Antibody substitutions against a HicB-like antitoxin

The target was a HicB-like antitoxin from a bacterial toxin-antitoxin system.

Target sequence: MSPKTLRLGYVSLPFDKIMNMIYWKSDKFWLGRFIEHPDIMTQGETIEELEKNLKDAFEVFLIYSITTR

Starting antibody Fv: VH: EVQLEESGPELVRPGTSVKISCKASGYVFSVSIMGWVKQRPGHGFEWIGDIYPPTGRTTNNEKFRGKAILTADTSSSTAYMQLSSLTSEDSAVYFCARLAYSTHALAYWGQGTSVTVSS VL: DIVLTQAAFSNPVTLGASASISCRSSKSLTSPLGRKLFYWYLQKPGQSPQLLIYQASKRFSGAPDRFSGSGSGTDFTLRISRVEAEDVGVYYCAQRGRQSLTFGGGTKLEIK

A model of the two together, with the target as the first chain:
């Protein structure tokens, strides 16, 4: 298995909130997850797309996390 | 491109179970929500539930509690739905669909699996 | 629970004319962060549904620009300018709430 090179970044969220992400290249895609919410993970073809997708995933996860048990 | 390939048509007897597969490609299956939807003539579309493969958590329509069980196998990029205690009311076309986070919607759909429950 | 109501048939239209399809929600649609989680899908004969509009008014990738969505509160409309033969099918509105995804009954677009 090739070693993963983990990278640190951040994602700006609404209401001036900033969350930290860990991200890495996997095959053809960038993968990433929030440090503060490690269950929230997604992908992008570019790092910029990954950041946007993480922001959108956080909003979707709010819907499910508030209502799921 | 995102592709969802569902398993082939099923002709089954009442009281049995069936397991439908949905194989994904063109995206990272292990980080994407997958939904399941039932379509019958005269009843439109009914949402069955969603599964989030990283945690295995599901959000289920109460109408399908005890009827449908959603699972995922990240190693094969395949989602499954098992329908139990089949009756004629379960005869329908069943779709898997990937949620696109940017839309908060089921945006990419499989071709559908026809299930016919016949005595 | 929210019920989405659509007429089963649109008024028949001629090719090249405009069409409108309406959807009424039983409750005013609100969501966290102010997003309208309201959608339009097209199911062409023999095909899977395709997402056309999200957030009530935004076109999804691949949707022709002659499709537009509008509405707020309980009343939503899909407009199709310059109807083409490929637009034939059943149009469904949908909404997402907490632990729910609800579809309207569908409106069949007919061409004279």
């Amino acid at each position: 298995m090739s070693p993963k090179t983990l990278r640190l970044g951040y994602v700006s969220l609404p209401f001036d909130k900033i969350m930290n992400m860990i991200y890495w290249k996997s095959d053809k895609f960038w993968l990433g997850r929030f440090i503060e919410h490690p269950d929230i993970m997604t992908q992008g073809e570019t790092i910029e797309e990954l950041e946007k997708n993480l922001k959108d995933a956080f909003e979707v996860f709010l819907i499910y996390s508030i209502t799921t048990r | 491109e995102v592709q969802l390939e569902e398993s082939g048509p099923e002709l089954v007897r009442p009281g049995t179970s069936v397991k439908i597969s949905c194989k994904a490609s063109g995206y990272v299956f292990s980080v994407s929500i997958m939904g399941w939807v039932k379509q019958r003539p005269g009843h439109g579309f009914e949402w069955i539930g969603d599964i989030y493969p990283p945690t295995g958590r599901t959000t289920n329509n109460e109408k399908f509690r005890g009827k449908a069980i959603l699972t995922a196998d990240t190693s094969s990029s395949t989602a499954y739905m098992q329908l139990s205690s089949l009756t004629s009311e379960d005869s329908a076309v069943y779709f898997c669909a990937r949620l696109a986070y940017s839309t908060h919607a089921l945006a990419y759909w499989g071709q559908g699996t026809s299930v016919t429950v016949s005595s | 629970d929210i019920v989405l109501t659509q007429a089963a048939f649109s008024n028949p239209v001629t090719l090249g004319a405009s069409a409108s399809i309406s959807c009424r929600s039983s409750k005013s649609l609100t969501s966290p962060l102010g997003r309208k989680l309201f959608y339009w899908y097209l199911q062409k004969p023999g095909q899977s549904p395709q997402l056309l509009i999200y957030q009530a008014s935004k076109r999804f990738s691949g949707a022709p620009d002659r499709f537009s969505g509008s509405g707020s509160g309980t009343d939503f409309t899909l407009r199709i300018s310059r109807v083409e033969a490929e637009d034939v099918g059943v149009y469904y509105c949908a909404q997402r709430g907490r632990q729910s995804l609800t579809f309207g009954g569908g409106t069949k677009l007919e061409i004279k």

All structures and effects on binding described here were computed, and none has been tested experimentally.

We began with H:G26Y. (H: and L: mark the antibody's heavy and light chains, each numbered sequentially, and residues without a prefix are the target's.) H:Gly26, in CDR-H1, only grazed the target's Phe29. Against the starting design, the substitution was predicted to leave binding essentially unchanged. The tyrosine found no lasting partner, and H:Val28 lost its backbone hydrogen bond to Gln43. We kept the starting sequence as the working design.

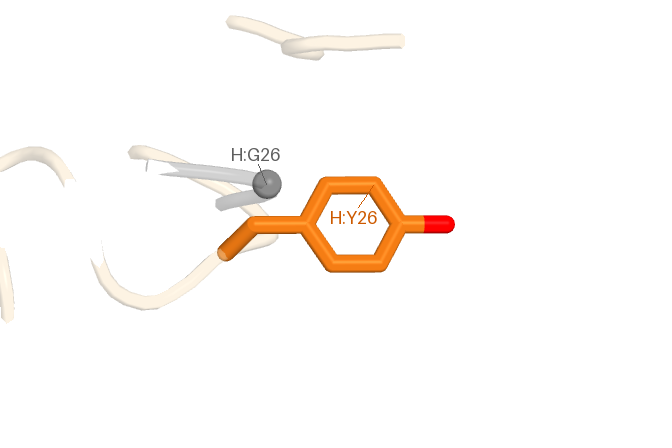
H:G26Y with the old binder laid onto the new pose, the old side chain gray and the new one orange; target residues, blue in these close-ups, are too distant to appear. The close-ups each come from a single predicted structure, whose polar contacts are dashed; the text goes by what most predictions agree on, which may be fewer bonds.

Trial 2 combined H:P54Y, L:R35K and L:Q99G. H:Pro54 and L:Gln99 had no steady contact with the target, while L:Arg35 formed a salt bridge with Glu59. In silico, affinity improved greatly, and this became the working design. H:Tyr54 hydrogen-bonded to the backbone of Pro38 and lay against Asp39 and Met41, although H:Tyr52 let go of Asp39. L:Lys35 kept the salt bridge, and L:Gly99 brushed Ile63 and Tyr64. The new tyrosine contacts offered a plausible explanation, but the three substitutions shared the credit.

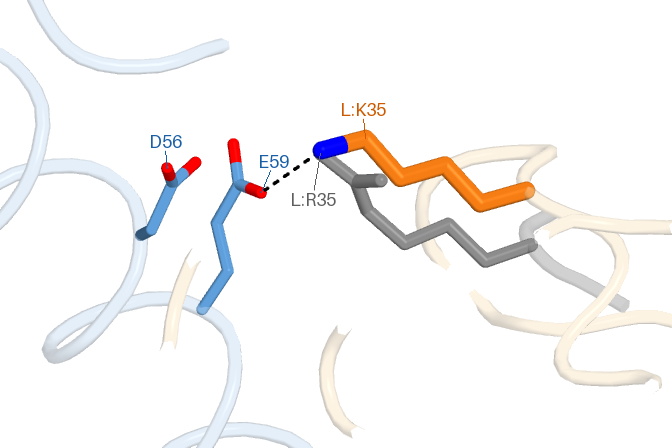
L:R35K beside the target's Asp56 and Glu59.

Next came H:Y54W with H:T103F. H:Tyr54 held Pro38, Asp39 and Met41, and H:Thr103 had no stable partner. With these substitutions, the binder was expected to grip more loosely than the working design. Tryptophan still covered Asp39 and Met41 but lost the bond to Pro38, and H:Phe103 found nothing to hold. The missing hydroxyl may have mattered, though neither change was tested alone.

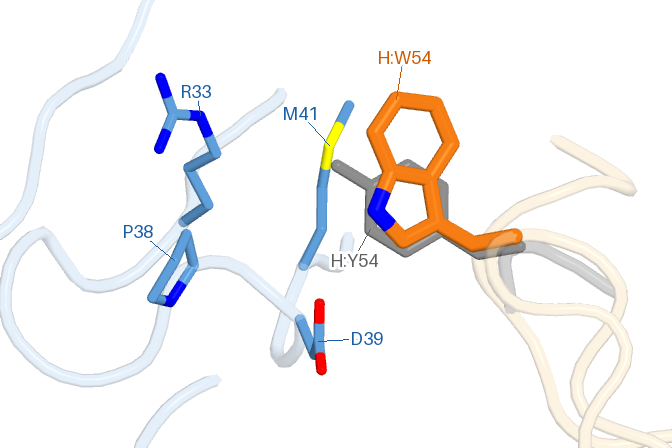
H:Y54W with the target's Arg33, Pro38, Asp39 and Met41.

Trial 4 made H:D50F, H:Y52L and H:G56Y, all in CDR-H2. H:Asp50 hydrogen-bonded to Tyr64, H:Tyr52 bonded to the backbone of Met41 and rested on Phe61, and H:Gly56 had no regular contact. The modeled interaction was severely undermined. H:Phe50 reached Ile66 and H:Leu52 stayed on Phe61, but both hydrogen bonds were gone, and H:Tyr56 added no contact. Greasy surface apparently could not replace those polar links.

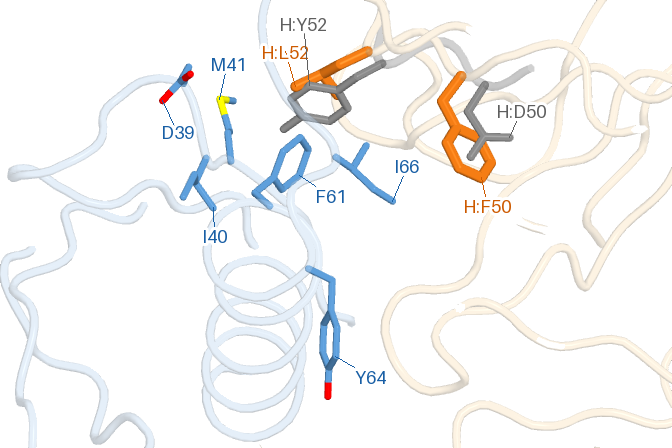
H:Y52L and H:D50F among the target's Asp39, Ile40, Met41, Phe61, Tyr64 and Ile66.

Trial 5 was H:Y52F alone, removing just the hydroxyl from the residue that linked Met41 and Phe61. Predicted binding deteriorated sharply. The phenylalanine only skimmed Asp39 and Met41, while H:Ile33 lost Phe61 and H:Tyr54 lost Asp39. This suggested that the bond to the target's backbone both seated the ring and helped position its neighbors.

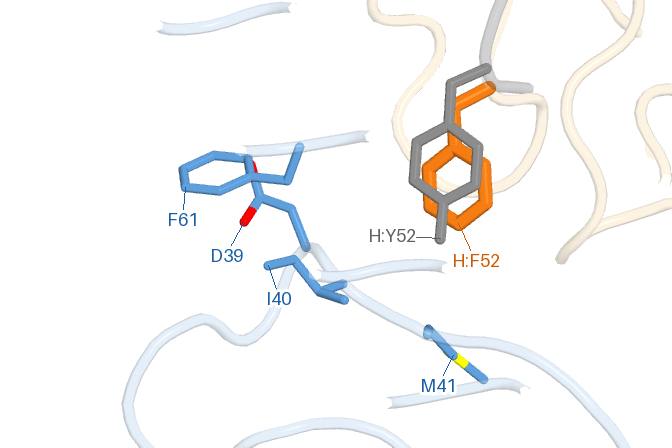
H:Y52F with the target's Asp39, Ile40, Met41 and Phe61.

Trial 6 paired H:Y52A with H:Y101H. H:Tyr52 engaged Met41 and Phe61, and H:Tyr101, in CDR-H3, lay across Thr42, Asp56, Ala57 and Val60. What the pair did, basically, was cut predicted binding heavily. Alanine made no steady contact, and the smaller, more polar histidine kept only Asp56 and Ala57. Given trial 5, losing H:Tyr52 could have been enough, so the histidine's share remained unclear.

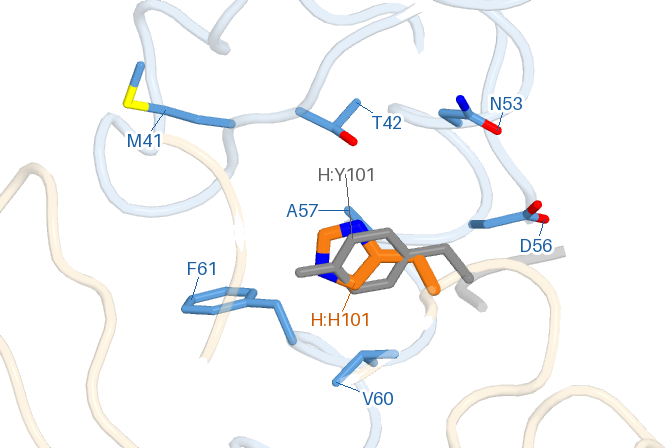
H:Y101H with the target's Met41, Thr42, Asn53, Asp56, Ala57, Val60 and Phe61.

Trial 7, H:Y101F, took the hydroxyl off the ring lying on Thr42, Asp56, Ala57 and Val60. It was predicted to make a better binder and was carried into the working design. Phenylalanine kept all those contacts and added Phe61. Unlike H:Tyr52, this tyrosine had shown no hydrogen bond to the target, so a plain ring probably suited the largely nonpolar patch better.

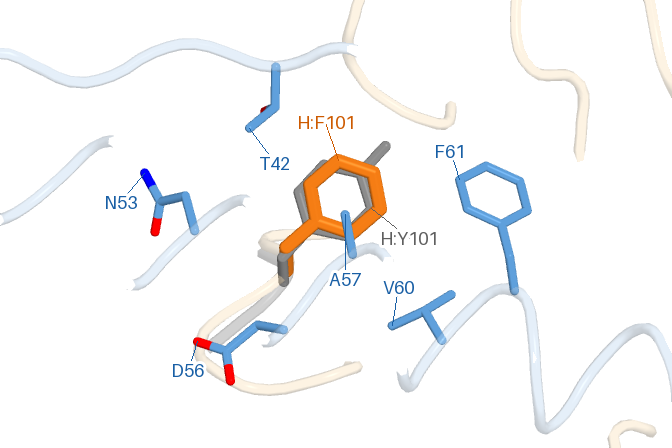
H:Y101F with the target's Thr42, Asn53, Asp56, Ala57, Val60 and Phe61.

In trial 8, H:Y54L and H:F101L replaced the ring on Pro38, Asp39 and Met41 and the ring that now reached Phe61. Computed affinity fell far below that of the working design. H:Leu54 retained only Met41, and H:Leu101 picked up Asn53 but lost Phe61. Hydrophobicity alone seemed insufficient at one or both sites, perhaps because leucine lacks a ring's reach and flat face.

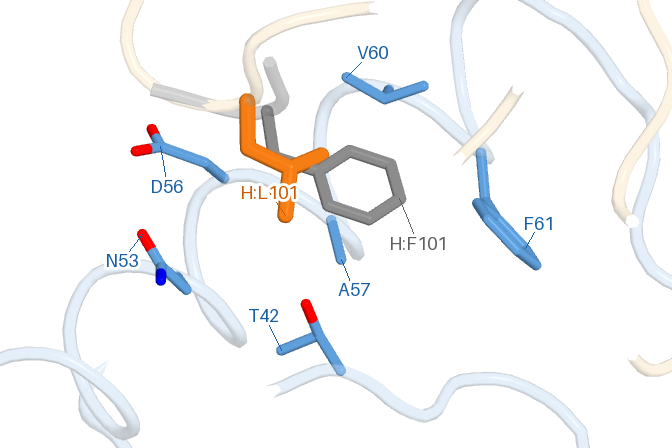
H:F101L with the target's Thr42, Asn53, Asp56, Ala57, Val60 and Phe61.

Trial 9 combined H:T58I and L:R96K. H:Thr58 had no steady contact, and L:Arg96, in CDR-L3, leaned on Tyr64. The variant was expected to hold the target more tightly, and it became the working design. Neither new side chain made a lasting contact. Instead, Tyr64 changed partners, leaving H:Ile33 and H:Asp50 to pack against H:His104 and hydrogen-bond to L:Ser31. The benefit may have come from this rearrangement, but could not be assigned to either substitution.

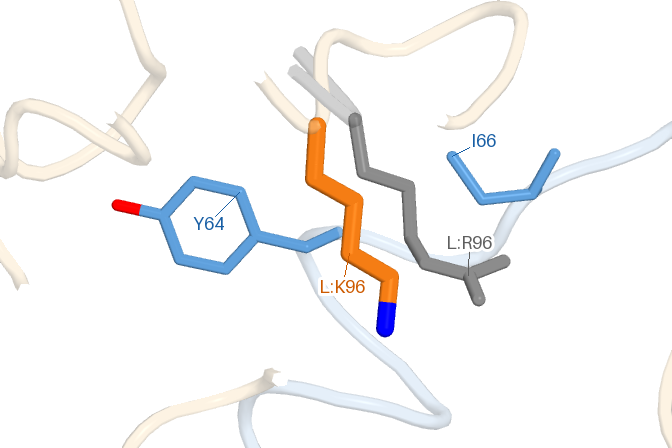
L:R96K with the target's Tyr64 and Ile66.

Trial 10 brought H:V28N, H:Y52I and H:S102K. H:Val28 sat against Phe29, Leu31 and Gln43, with a backbone hydrogen bond to Gln43. H:Tyr52 held Met41 and Phe61, and H:Ser102 grazed Asn53 and Asp56. The predicted interaction was greatly weakened. No reliable pose emerged, so there were no new contacts to read. Removing H:Tyr52 was a likely contributor, and a polar asparagine beside Phe29 and Leu31 may have been another.

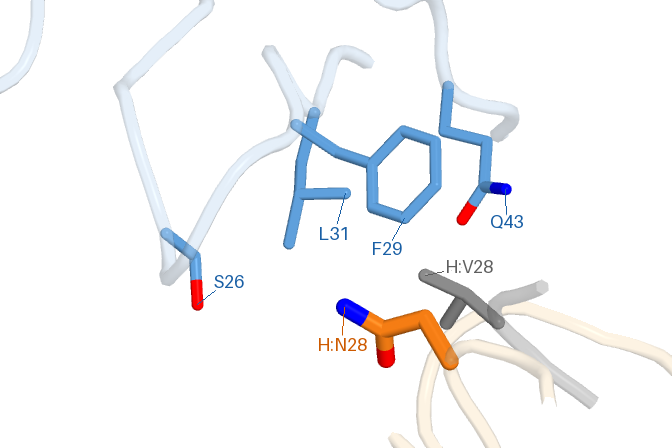
H:V28N with the target's Ser26, Phe29, Leu31 and Gln43.

Trial 11, H:V28L, added one carbon to the side chain facing Phe29, Leu31 and Gln43. Modeled binding deteriorated steeply. Yet leucine kept the same partners and the backbone bond, so its own contacts did not explain the drop. Elsewhere, Tyr64 left H:His104 and L:Ser31 for H:Asp50 and L:Lys96, and H:His104 lost a hydrogen bond to Glu59. Possibly the longer side chain shifted the fit of the whole interface.

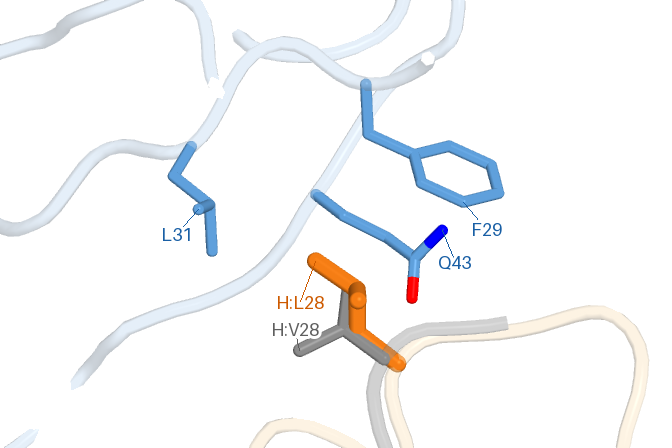
H:V28L with the target's Phe29, Leu31 and Gln43.

Trial 12 joined H:G26K, H:F101Y and L:G97P. H:Gly26 brushed Phe29, H:Phe101 covered the patch from Thr42 to Phe61, and L:Gly97 had no stable partner. In the model, their net effect was to reduce binding. H:Lys26 and L:Pro97 made only glancing contacts, with Phe29 and Ile63 respectively, while H:Tyr101 lacked Thr42 and Phe61. That agreed with the preference for phenylalanine in trial 7, though the other changes may have contributed.

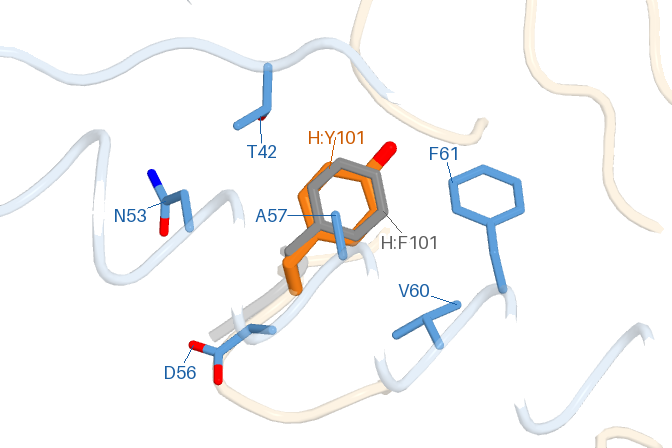
H:F101Y with the target's Thr42, Asn53, Asp56, Ala57, Val60 and Phe61.

Trial 13 was L:S100A, at a CDR-L3 serine with no steady target contact. It was predicted to leave the binder about as good as the working design, which stayed in place. Alanine made no lasting contact either, so the serine's hydroxyl seemed dispensable.

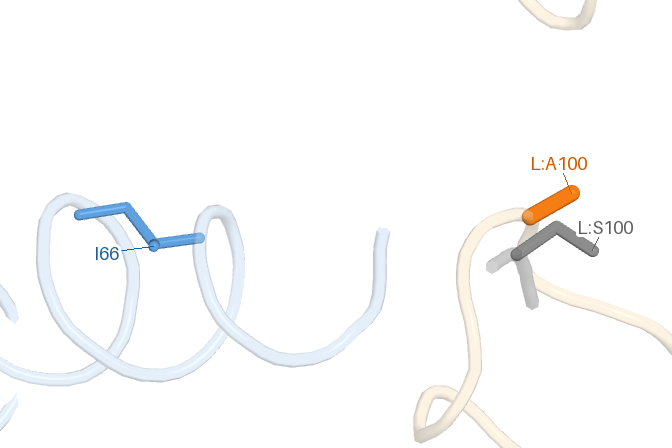
L:S100A near the target's Ile66.

Trial 14 paired H:Y52N, at the tyrosine holding Met41 and Phe61, with L:S100D, at that same unengaged serine. In silico, affinity declined drastically, and the complex could not be modeled with confidence. Asparagine can form hydrogen bonds, but it was probably too short to stand in for tyrosine. Any effect of the added negative charge could not be separated out.

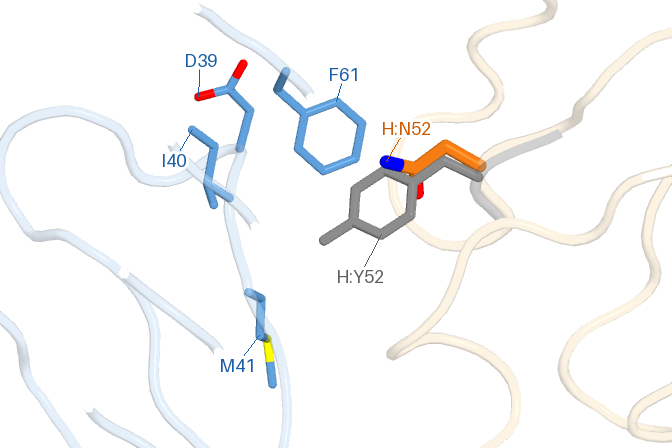
H:Y52N laid onto the earlier design's pose, with the target's Asp39, Ile40, Met41 and Phe61.

In trial 15, L:S100Q put a longer polar side chain where serine had no regular partner. The binder was expected to grip about as tightly as before, and we kept the serine. Glutamine also failed to engage the target, suggesting that this position tolerated both smaller and larger neutral residues.

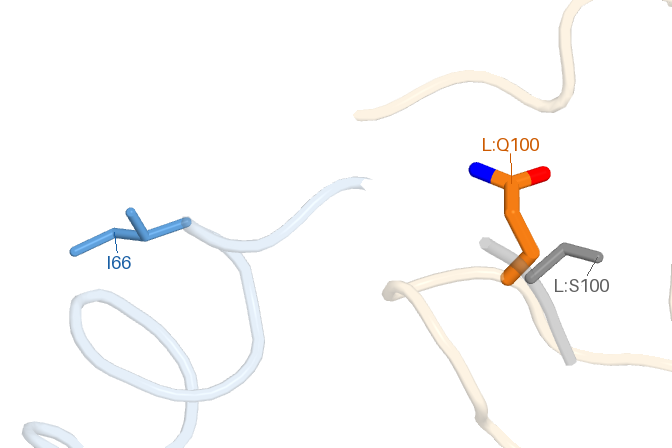
L:S100Q near the target's Ile66.

Trial 16 was H:T59E, at a CDR-H2 threonine that by then had no steady contact. The predicted interaction was preserved at about the same strength, so the working design stood. Glutamate lay against Ser65 and Ile66 and hydrogen-bonded to the Ile66 backbone, while H:Arg57 gained bonds to Thr67 and the Phe61 backbone. These extra contacts brought no evident benefit, perhaps because stripping water from charged groups offset their value.

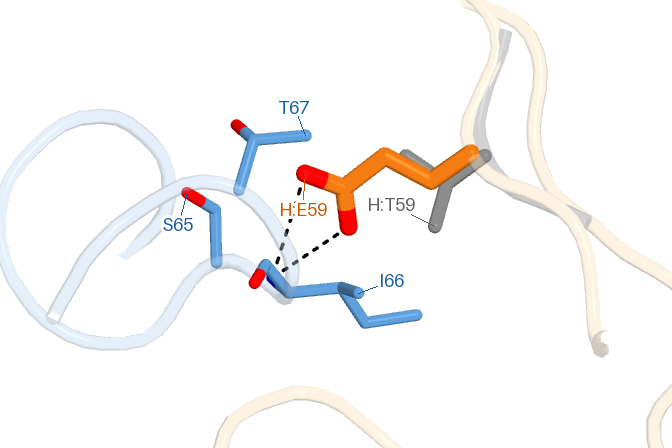
H:T59E with the target's Ser65, Ile66 and Thr67.

Trial 17 combined H:Y52L, H:R98E and L:K35R. H:Tyr52 held Met41 and Phe61, H:Arg98 just reached Gln43, and L:Lys35 now formed salt bridges with both Asp56 and Glu59. Computed binding deteriorated severely, and no dependable pose was found. As in every variant lacking H:Tyr52, that loss was a likely cause, which left the charge reversal and the return to arginine impossible to judge.

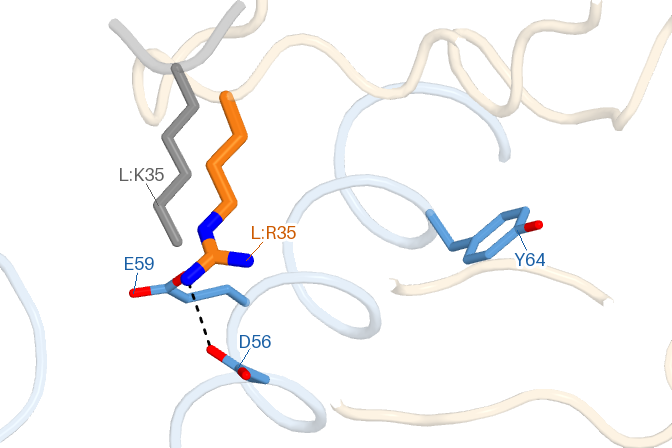
L:K35R with the target's Asp56, Glu59 and Tyr64.

Trial 18, H:F101T, put a small polar residue in place of the ring on Thr42, Asp56, Ala57, Val60 and Phe61. What it did was greatly reduce predicted binding. Threonine reached only Asp56 and Ala57, and Tyr64 again left H:His104 and L:Ser31. It was presumably too small to cover the nonpolar surface of Val60 and Phe61.

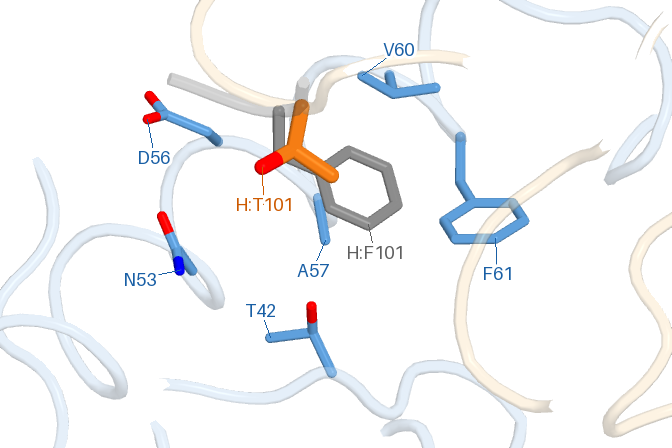
H:F101T with the target's Thr42, Asn53, Asp56, Ala57, Val60 and Phe61.

The best design overall was therefore the one from trial 9, carrying H:P54Y, H:T58I, H:Y101F, L:R35K, L:R96K and L:Q99G. It was predicted to bind far better than the start, with a confidently modeled interface.

Final design: VH: EVQLEESGPELVRPGTSVKISCKASGYVFSVSIMGWVKQRPGHGFEWIGDIYPYTGRITNNEKFRGKAILTADTSSSTAYMQLSSLTSEDSAVYFCARLAFSTHALAYWGQGTSVTVSS VL: DIVLTQAAFSNPVTLGASASISCRSSKSLTSPLGKKLFYWYLQKPGQSPQLLIYQASKRFSGAPDRFSGSGSGTDFTLRISRVEAEDVGVYYCAQKGRGSLTFGGGTKLEIK

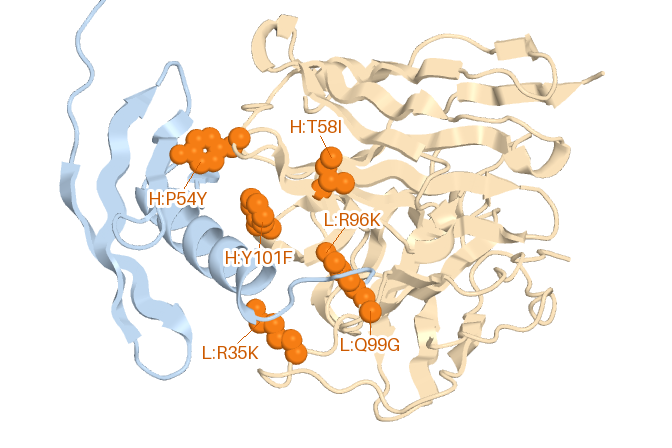
The final complex, with the target pale blue, the binder pale orange and side chains that differ from the start as orange spheres.

So what did this target want? The predictions favored tyrosine at H:52, bonded to the Met41 backbone and resting on Phe61, and phenylalanine at H:101, spread over Thr42, Asp56, Ala57, Val60 and Phe61. They also favored compact valine at H:28, against Phe29, Leu31 and Gln43. On less direct evidence, they favored tyrosine at H:54 for the Pro38 backbone, a positive charge at L:35 facing Asp56 and Glu59, and an arrangement with Tyr64 held by H:His104 and L:Ser31. Hydrophobic L:Leu33 covered Pro14, Phe15, Ile63 and Tyr64, but was never varied.

The predictions argued against replacing H:Tyr52, even with phenylalanine, against shrinking H:Phe101 or restoring its hydroxyl, and against lengthening H:Val28 to leucine. Single substitutions at H:26, H:59 and L:100 offered little. In short, the models favored a hydroxyl where the target's backbone could meet it, and a bare aromatic ring on the nonpolar patch around Val60.